Substitutions in a minibinder against a bacterial carrier domain-containing protein

The target was a bacterial carrier domain-containing protein, with this sequence: MKFKEEILKSLIADIFGVDAKSINEDTSIDTVDEWDSIKHLNLILALESEFDVTFSEQETVEILNYPLIVLTLKEHGIEFI

The starting minibinder had this sequence: SLAGRISSLQKRIAVANRKIGGYEQIRDNGEIEEFEAKRQLWEDLKIVRQQLEDELAETEAAYAAENN

This is the structural model for those sequences.
């Protein structure tokens, strides 16, 4: 399925309460102060529901930055335009 | 839009229910060691689900107020 990358950035920004324009390749649990364990689970739920994918438990704990989120969604058959 | 937000929250809650149900099935199957390894995630998911349900209720109230 094909999605606009802006949709992914807006989703992430909404979860963490930050500006969508601030979401980039450096966005991670280490650079976003608002990224805690509860918001991380919110992010996982939002990604699975929006993109109709199911992450493994390993993927759930490993997707802690924007490049990995993109890569993992691509591994599940998502394309970004 | 408020209607779009309601739909998004409902979908997130459905995913949460599925994940929570899966952990509870592990417990109910008697896989006690596996359940205990995942107990914190199960507890955190219930917290997240409650937050989503609260946000849904607030959003539904706002939507009703705009549309009588």
């Amino acid at each position: 399925m094909k999605f606009k990358e802006e949709i992914l950035k807006s989703l992430i920004a909404d979860i963490f309460g930050v500006d969508a324009k601030s979401i980039n390749e450096d966005t991670s649990i280490d650079t976003v102060d608002e990224w805690d364990s509860i918001k991380h689970l919110n992010l996982i739920l939002a990604l699975e529901s929006e993109f109709d994918v199911t992450f493994s438990e390993q993927e759930t704990v490993e997707i802690l930055n924007y490049p990995l989120i993109v890569l993992t969604l691509k591994e599940h058959g998502i394309e970004f335009i | 839009s408020l209607a779009g937000r309601i739909s998004s929250l409902q979908k997130r809650i459905a995913v949460a229910n599925r994940k929570i149900g899966g952990y509870e099935q592990i417990r109910d199957n008697g896989e006690i060691e596996e359940f205990e390894a995942k107990r914190q995630l199960w507890e955190d998911l219930k917290i997240v689900r409650q937050q989503l349900e609260d946000e849904l209720a607030e959003t539904e109230a706002a939507y009703a107020a705009e549309n009588n």

All structures and binding outcomes here were computed, and none was checked by experiment.

We began with Arg12Phe, on the binder's first helix, where arginine rested against the target's Ala46. Relative to the starting design, our initial reference, predicted binding deteriorated sharply. The mutant could not be placed reliably on the target, leaving no new contacts to read. Perhaps a rigid ring was a poor replacement for a long, flexible, charged side chain.

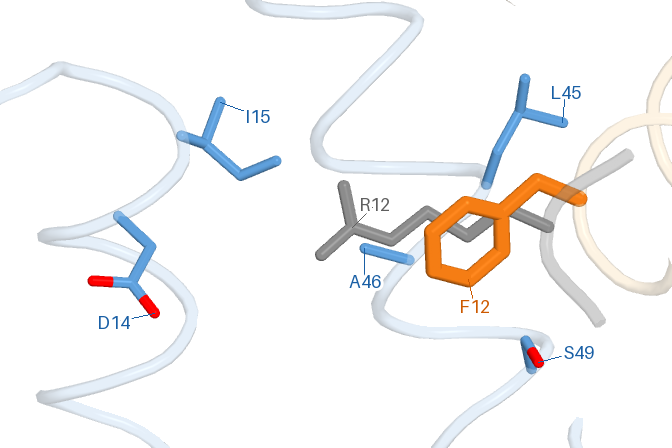
Arg12Phe, with the old side chain in gray, the new one in orange, and target residues Asp14, Ile15, Leu45, Ala46 and Ser49 in blue. The close-ups each come from a single predicted structure, whose polar contacts are dashed; a bond that most other predictions lack is treated as absent in the text.

On the second helix, Leu52Gln replaced a leucine that only grazed the target's Asn42 and Leu45. The thing to know about this substitution is that it weakened the predicted interaction. No dependable bound structure emerged. Leucine may have sheltered the interface or supported the binder's fold in a way that polar glutamine could not.

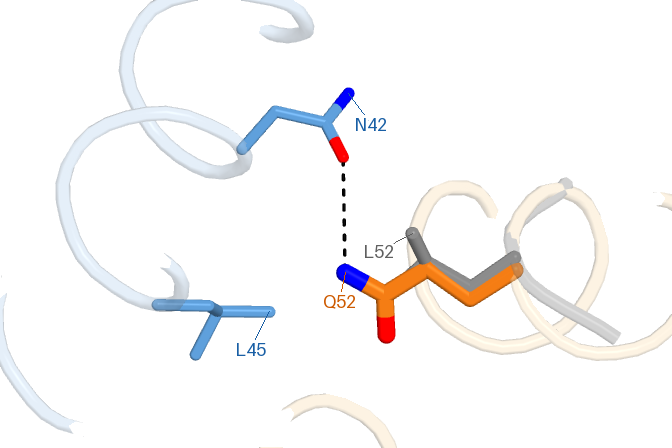
Leu52Gln, shown with target residues Asn42 and Leu45.

Tyr23Lys changed a first-helix tyrosine that brushed the target's Glu57. It was evaluated for its effect on binding, and the prediction was unfavorable. The binding geometry became uncertain, so the cause was unclear, but offering a positive charge to a nearby glutamate was evidently not enough.

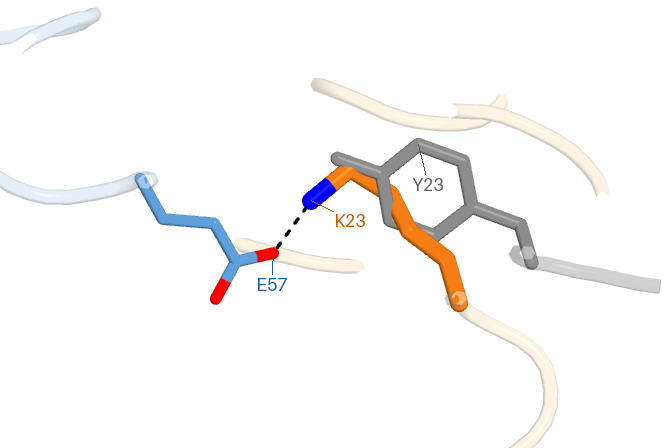
Tyr23Lys beside the target's Glu57.

Lys19Asn removed a first-helix lysine that lay against the target's Leu45 and formed a salt bridge with its Glu48. Compared with the reference, modelled binding declined. Asparagine made a hydrogen bond to Glu48, and the binder's Arg18 gained packing and a hydrogen bond with the target's Thr54. These apparently did not repay the loss of lysine's charge and long hydrocarbon stem.

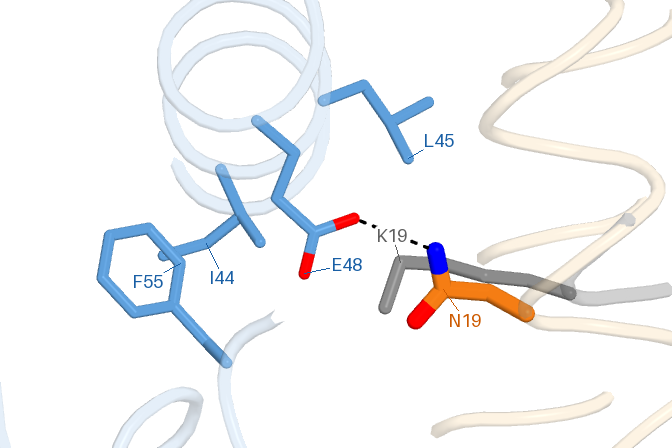
Lys19Asn with target residues Ile44, Leu45, Glu48 and Phe55.

Val48Ile added a carbon to a second-helix valine nestled against the target's Ile38, Leu41 and Asn42. What matters here is that the computed interaction weakened. The mutant had no trustworthy placement, and my inference is that this spot had little room for extra bulk.

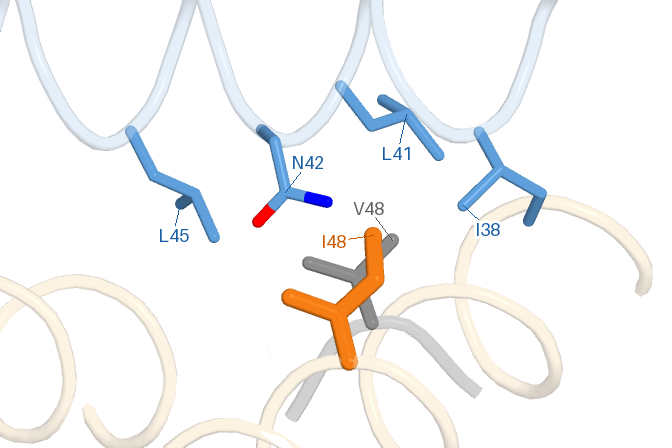
Val48Ile among target residues Ile38, Leu41, Asn42 and Leu45.

Arg12Gln put a neutral amide in place of the binder arginine touching the target's Ala46. The call on predicted binding was strongly unfavorable, and no reliable complex emerged. Since glutamine is flexible and polar, those qualities alone seemed insufficient to replace arginine.

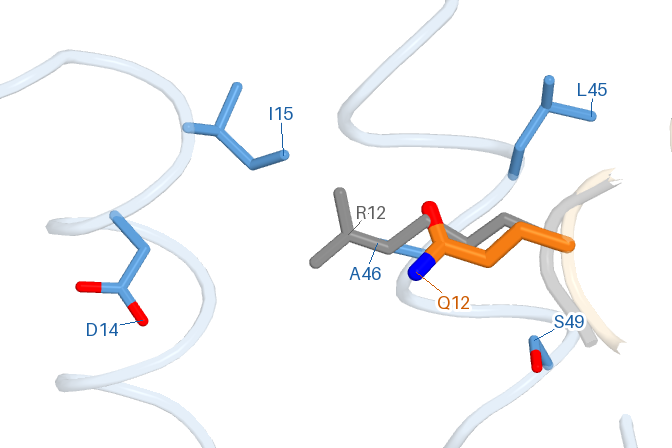
Arg12Gln with target residues Asp14, Ile15, Leu45, Ala46 and Ser49.

Lys38Arg altered a second-helix lysine that leaned on the target's Glu57 and formed a salt bridge with it. Relative to the reference, predicted binding improved greatly. Arginine made the same kinds of contact, so these alone did not explain the gain. Its longer reach and broad guanidinium group may have met the carboxylate with better geometry. This mutant became the reference.

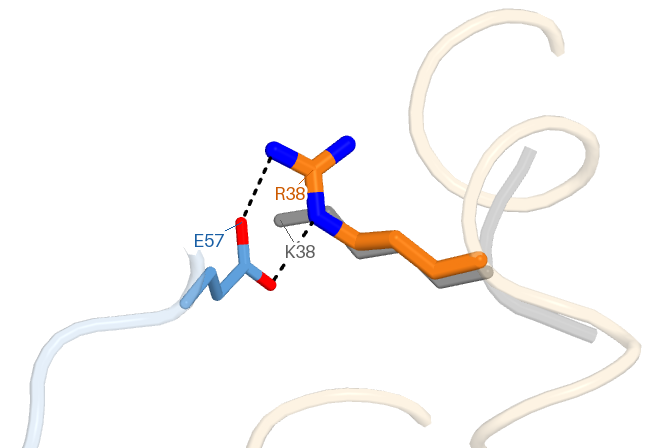
Lys38Arg beside the target's Glu57.

With Arg38 in place, Arg12Phe was tried again, removing the same arginine from beside the target's Ala46. The point to take away is that it greatly weakened the modelled interaction. Once more the binder could not be positioned with confidence, suggesting that the gain at position 38 could not cover this loss.

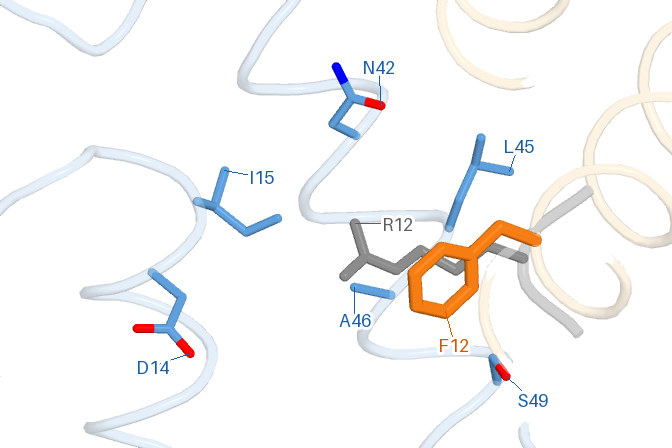
Arg12Phe with target residues Asp14, Ile15, Asn42, Leu45, Ala46 and Ser49.

Arg12Lys kept the positive charge on the side chain that met the target's Ala46. On evaluation, the binding prediction was strongly unfavorable. Lysine still touched Ala46, so the contacts offered little explanation. The likeliest reading is that arginine's shape or hydrogen-bonding capacity mattered beyond its charge.

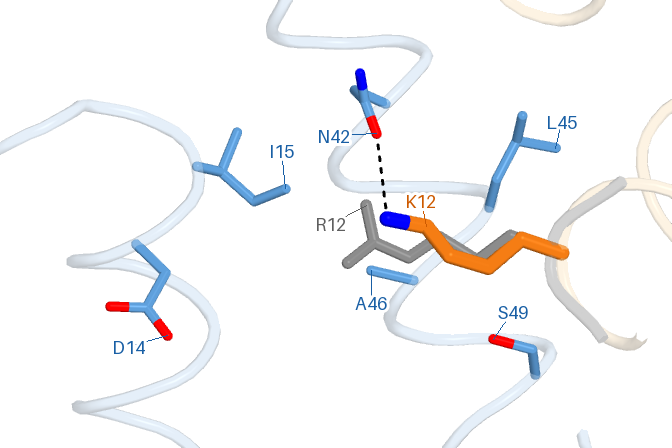
Arg12Lys with target residues Asp14, Ile15, Asn42, Leu45, Ala46 and Ser49.

Ala16Tyr introduced a large ring where a first-helix alanine sat against the target's Leu45. Against the reference, computed binding fell steeply. There was no credible bound arrangement to inspect, but if a methyl group already reached the target, tyrosine probably held the surfaces apart.

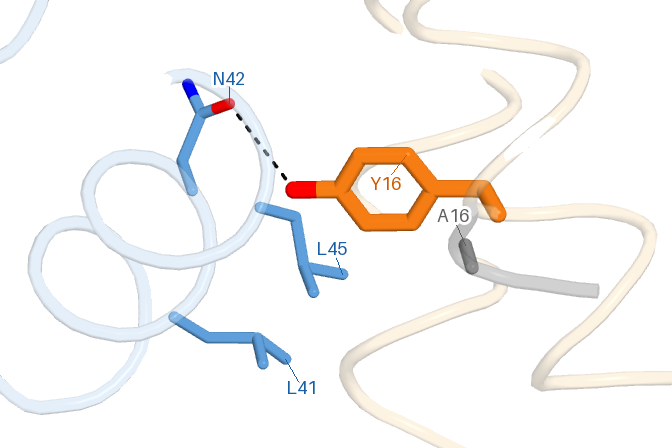
Ala16Tyr with target residues Leu41, Asn42 and Leu45.

Val48Ala trimmed the second-helix valine, which in this reference pressed against the target's Ile38 and Asn42. The thing to know is that it strengthened the predicted interaction. Alanine only skimmed the target's Ile38, Leu41, Asn42 and Leu45, while the binder's Gln51 gained a hydrogen bond to that Asn42. A smaller residue that favors helices may have let the binder settle more comfortably, consistent with the isoleucine result. The new reference carried Lys38Arg+Val48Ala.

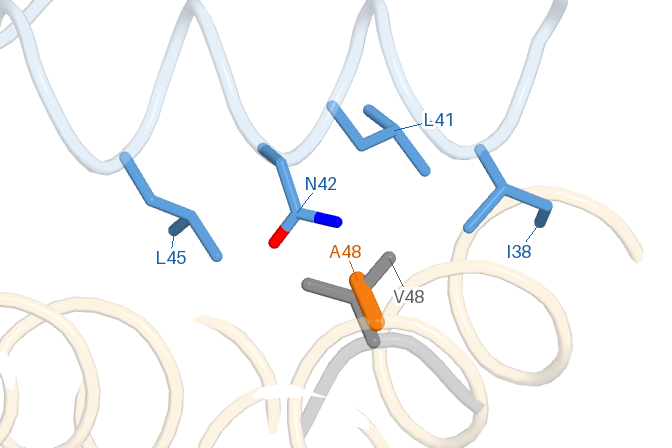
Val48Ala among target residues Ile38, Leu41, Asn42 and Leu45.

Arg12Pro replaced an arginine that now lay across the target's Leu45 and Ala46. Its effect on binding was computed, and the verdict was strongly unfavorable. Proline touched the target's Leu45 and Ser49, and the binder's Arg5 lost its salt bridge to the target's Asp14. Besides removing arginine, proline probably disturbed the helix, since it cannot donate a backbone hydrogen bond.

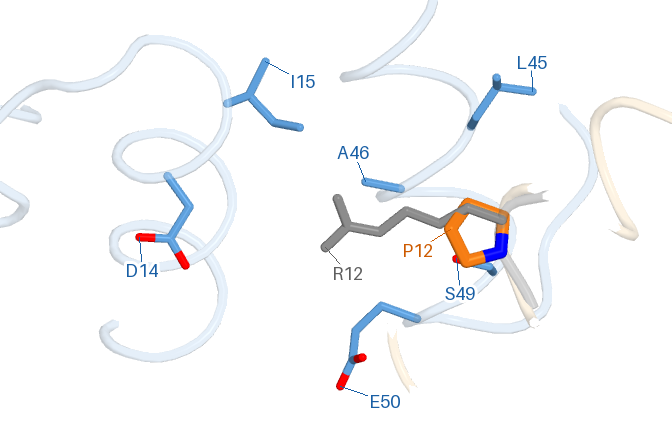
Arg12Pro with target residues Asp14, Ile15, Leu45, Ala46, Ser49 and Glu50.

Lys19Asp reversed the charge of the lysine that rested on the target's Leu45 and paired with its Glu48. Relative to the reference, expected binding deteriorated severely. Aspartate put a negative charge near Glu48, making repulsion a likely cause. The binder's Arg18 gained a salt bridge to that glutamate, plus packing and a hydrogen bond with the target's Thr54. However, binder Arg5 lost its salt bridge to target Asp14, and binder Tyr23 lost the hydrogen bond it had been making to target Glu57.

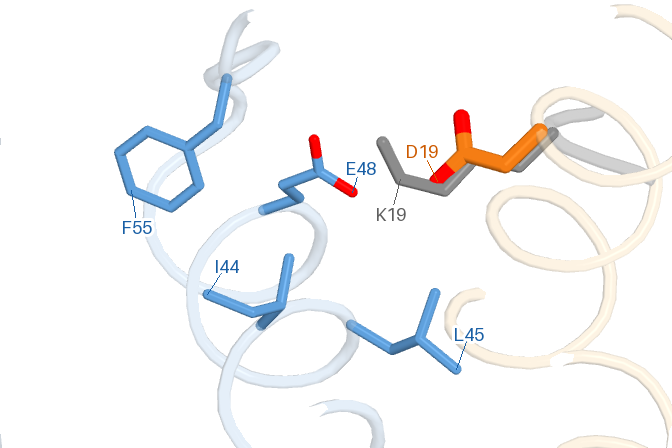
Lys19Asp with target residues Ile44, Leu45, Glu48 and Phe55.

Val15Ser changed a first-helix valine tucked against the target's Leu45, Glu48 and Ser49. The main finding was a weaker modelled interaction. Serine traded that packing for a hydrogen bond to Glu48, which was probably worth less because water competes for such polar partners.

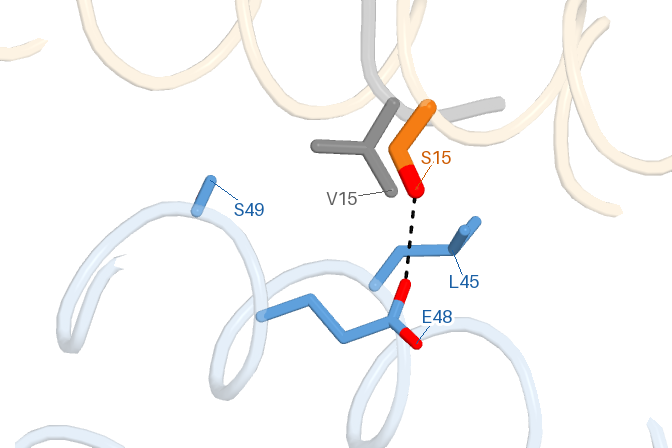
Val15Ser with target residues Leu45, Glu48 and Ser49.

Arg12Lys then returned on the current reference, where arginine touched both Leu45 and Ala46 of the target. The computed call on binding was strongly unfavorable. Lysine kept only the Ala46 contact, and the salt bridge from binder Arg5 to target Asp14 disappeared. Arginine's larger end group may have helped seat this part of the helix.

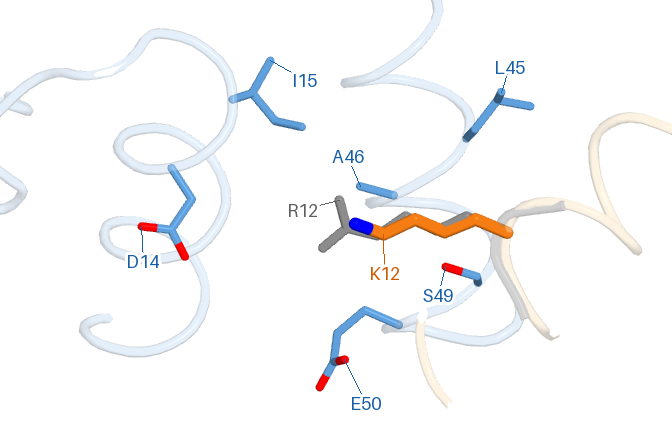
Arg12Lys with target residues Asp14, Ile15, Leu45, Ala46, Ser49 and Glu50.

Ala48Gly removed the methyl group that lightly touched the target's Ile38, Leu41, Asn42 and Leu45. Compared with the reference, predicted binding worsened. Glycine retained only faint contact with Ile38 and Asn42. Shrinking this position apparently had a limit, perhaps because glycine no longer reached the leucines and made the helix more flexible.

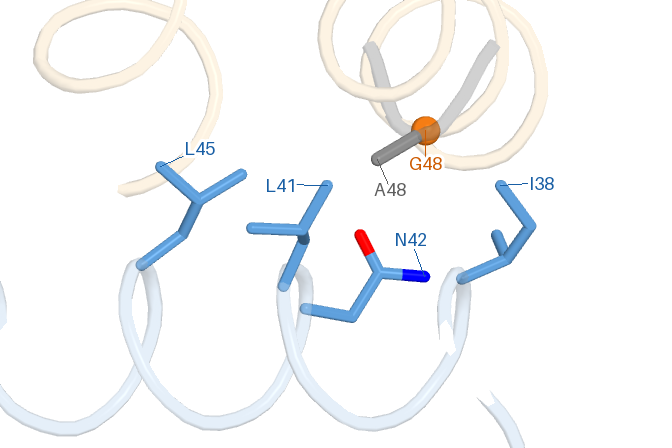
Ala48Gly among target residues Ile38, Leu41, Asn42 and Leu45.

Val15Ala shortened the valine lying against the target's Leu45, Glu48 and Ser49 while keeping it nonpolar. What to remember is that it weakened the computed interaction. Alanine scarcely reached Leu45 and Glu48, and binder Tyr23 lost its hydrogen bond to target Glu57. Together with the serine mutant, this suggested that valine's bulk was useful here.

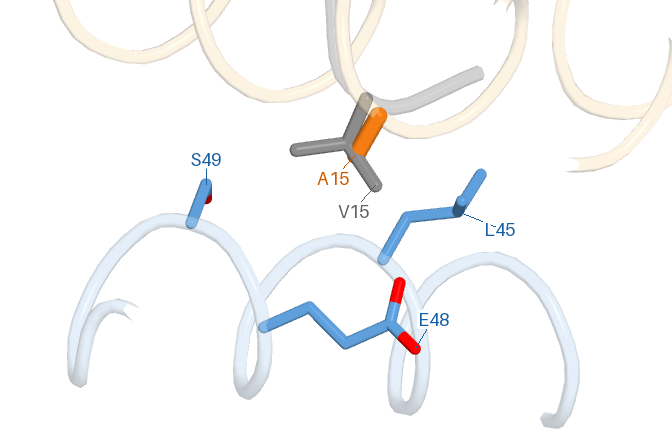
Val15Ala with target residues Leu45, Glu48 and Ser49.

The best design overall was therefore Lys38Arg+Val48Ala, with a confidently modelled interface and far better predicted binding than the starting design.

Its sequence was: SLAGRISSLQKRIAVANRKIGGYEQIRDNGEIEEFEARRQLWEDLKIARQQLEDELAETEAAYAAENN

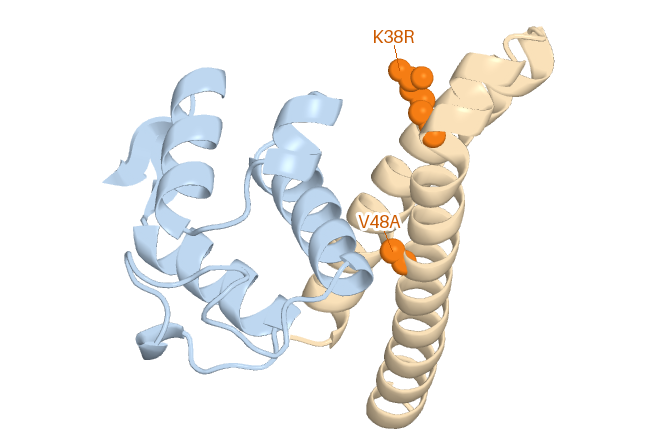
The whole final complex, with the target in pale blue, the binder in pale orange, and the side chains of Lys38Arg+Val48Ala as orange spheres.

So what did this target want from a binder? The predictions favored closely fitted packing over the target's Ile38, Leu41, Leu45 and Ala46. On the binder's first helix, that meant arginine at 12, where every replacement tried cost heavily, valine's bulk at 15, and a small alanine at 16. On the second helix, alanine suited position 48 better than valine, isoleucine or glycine, and came with a hydrogen bond from binder Gln51 to target Asn42. The binder's Leu41 and Leu45 covered the target's Leu41, and the binder's Asp44 and Ile47 met the target's Ile38, although these positions were never varied.

Around that packing, the predictions favored long, positive binder side chains facing the target's acids: Arg38 at Glu57, Lys19 at Glu48, and the untested Arg5 at Asp14. They also favored keeping the binder's Tyr23 and Leu52. They argued against a large ring at binder position 16, a negative charge at 19, and giving up packing for a hydrogen bond at 15 or 19. Nor did they treat lysine and arginine as interchangeable: at both 12 and 38, predicted binding was far better with arginine.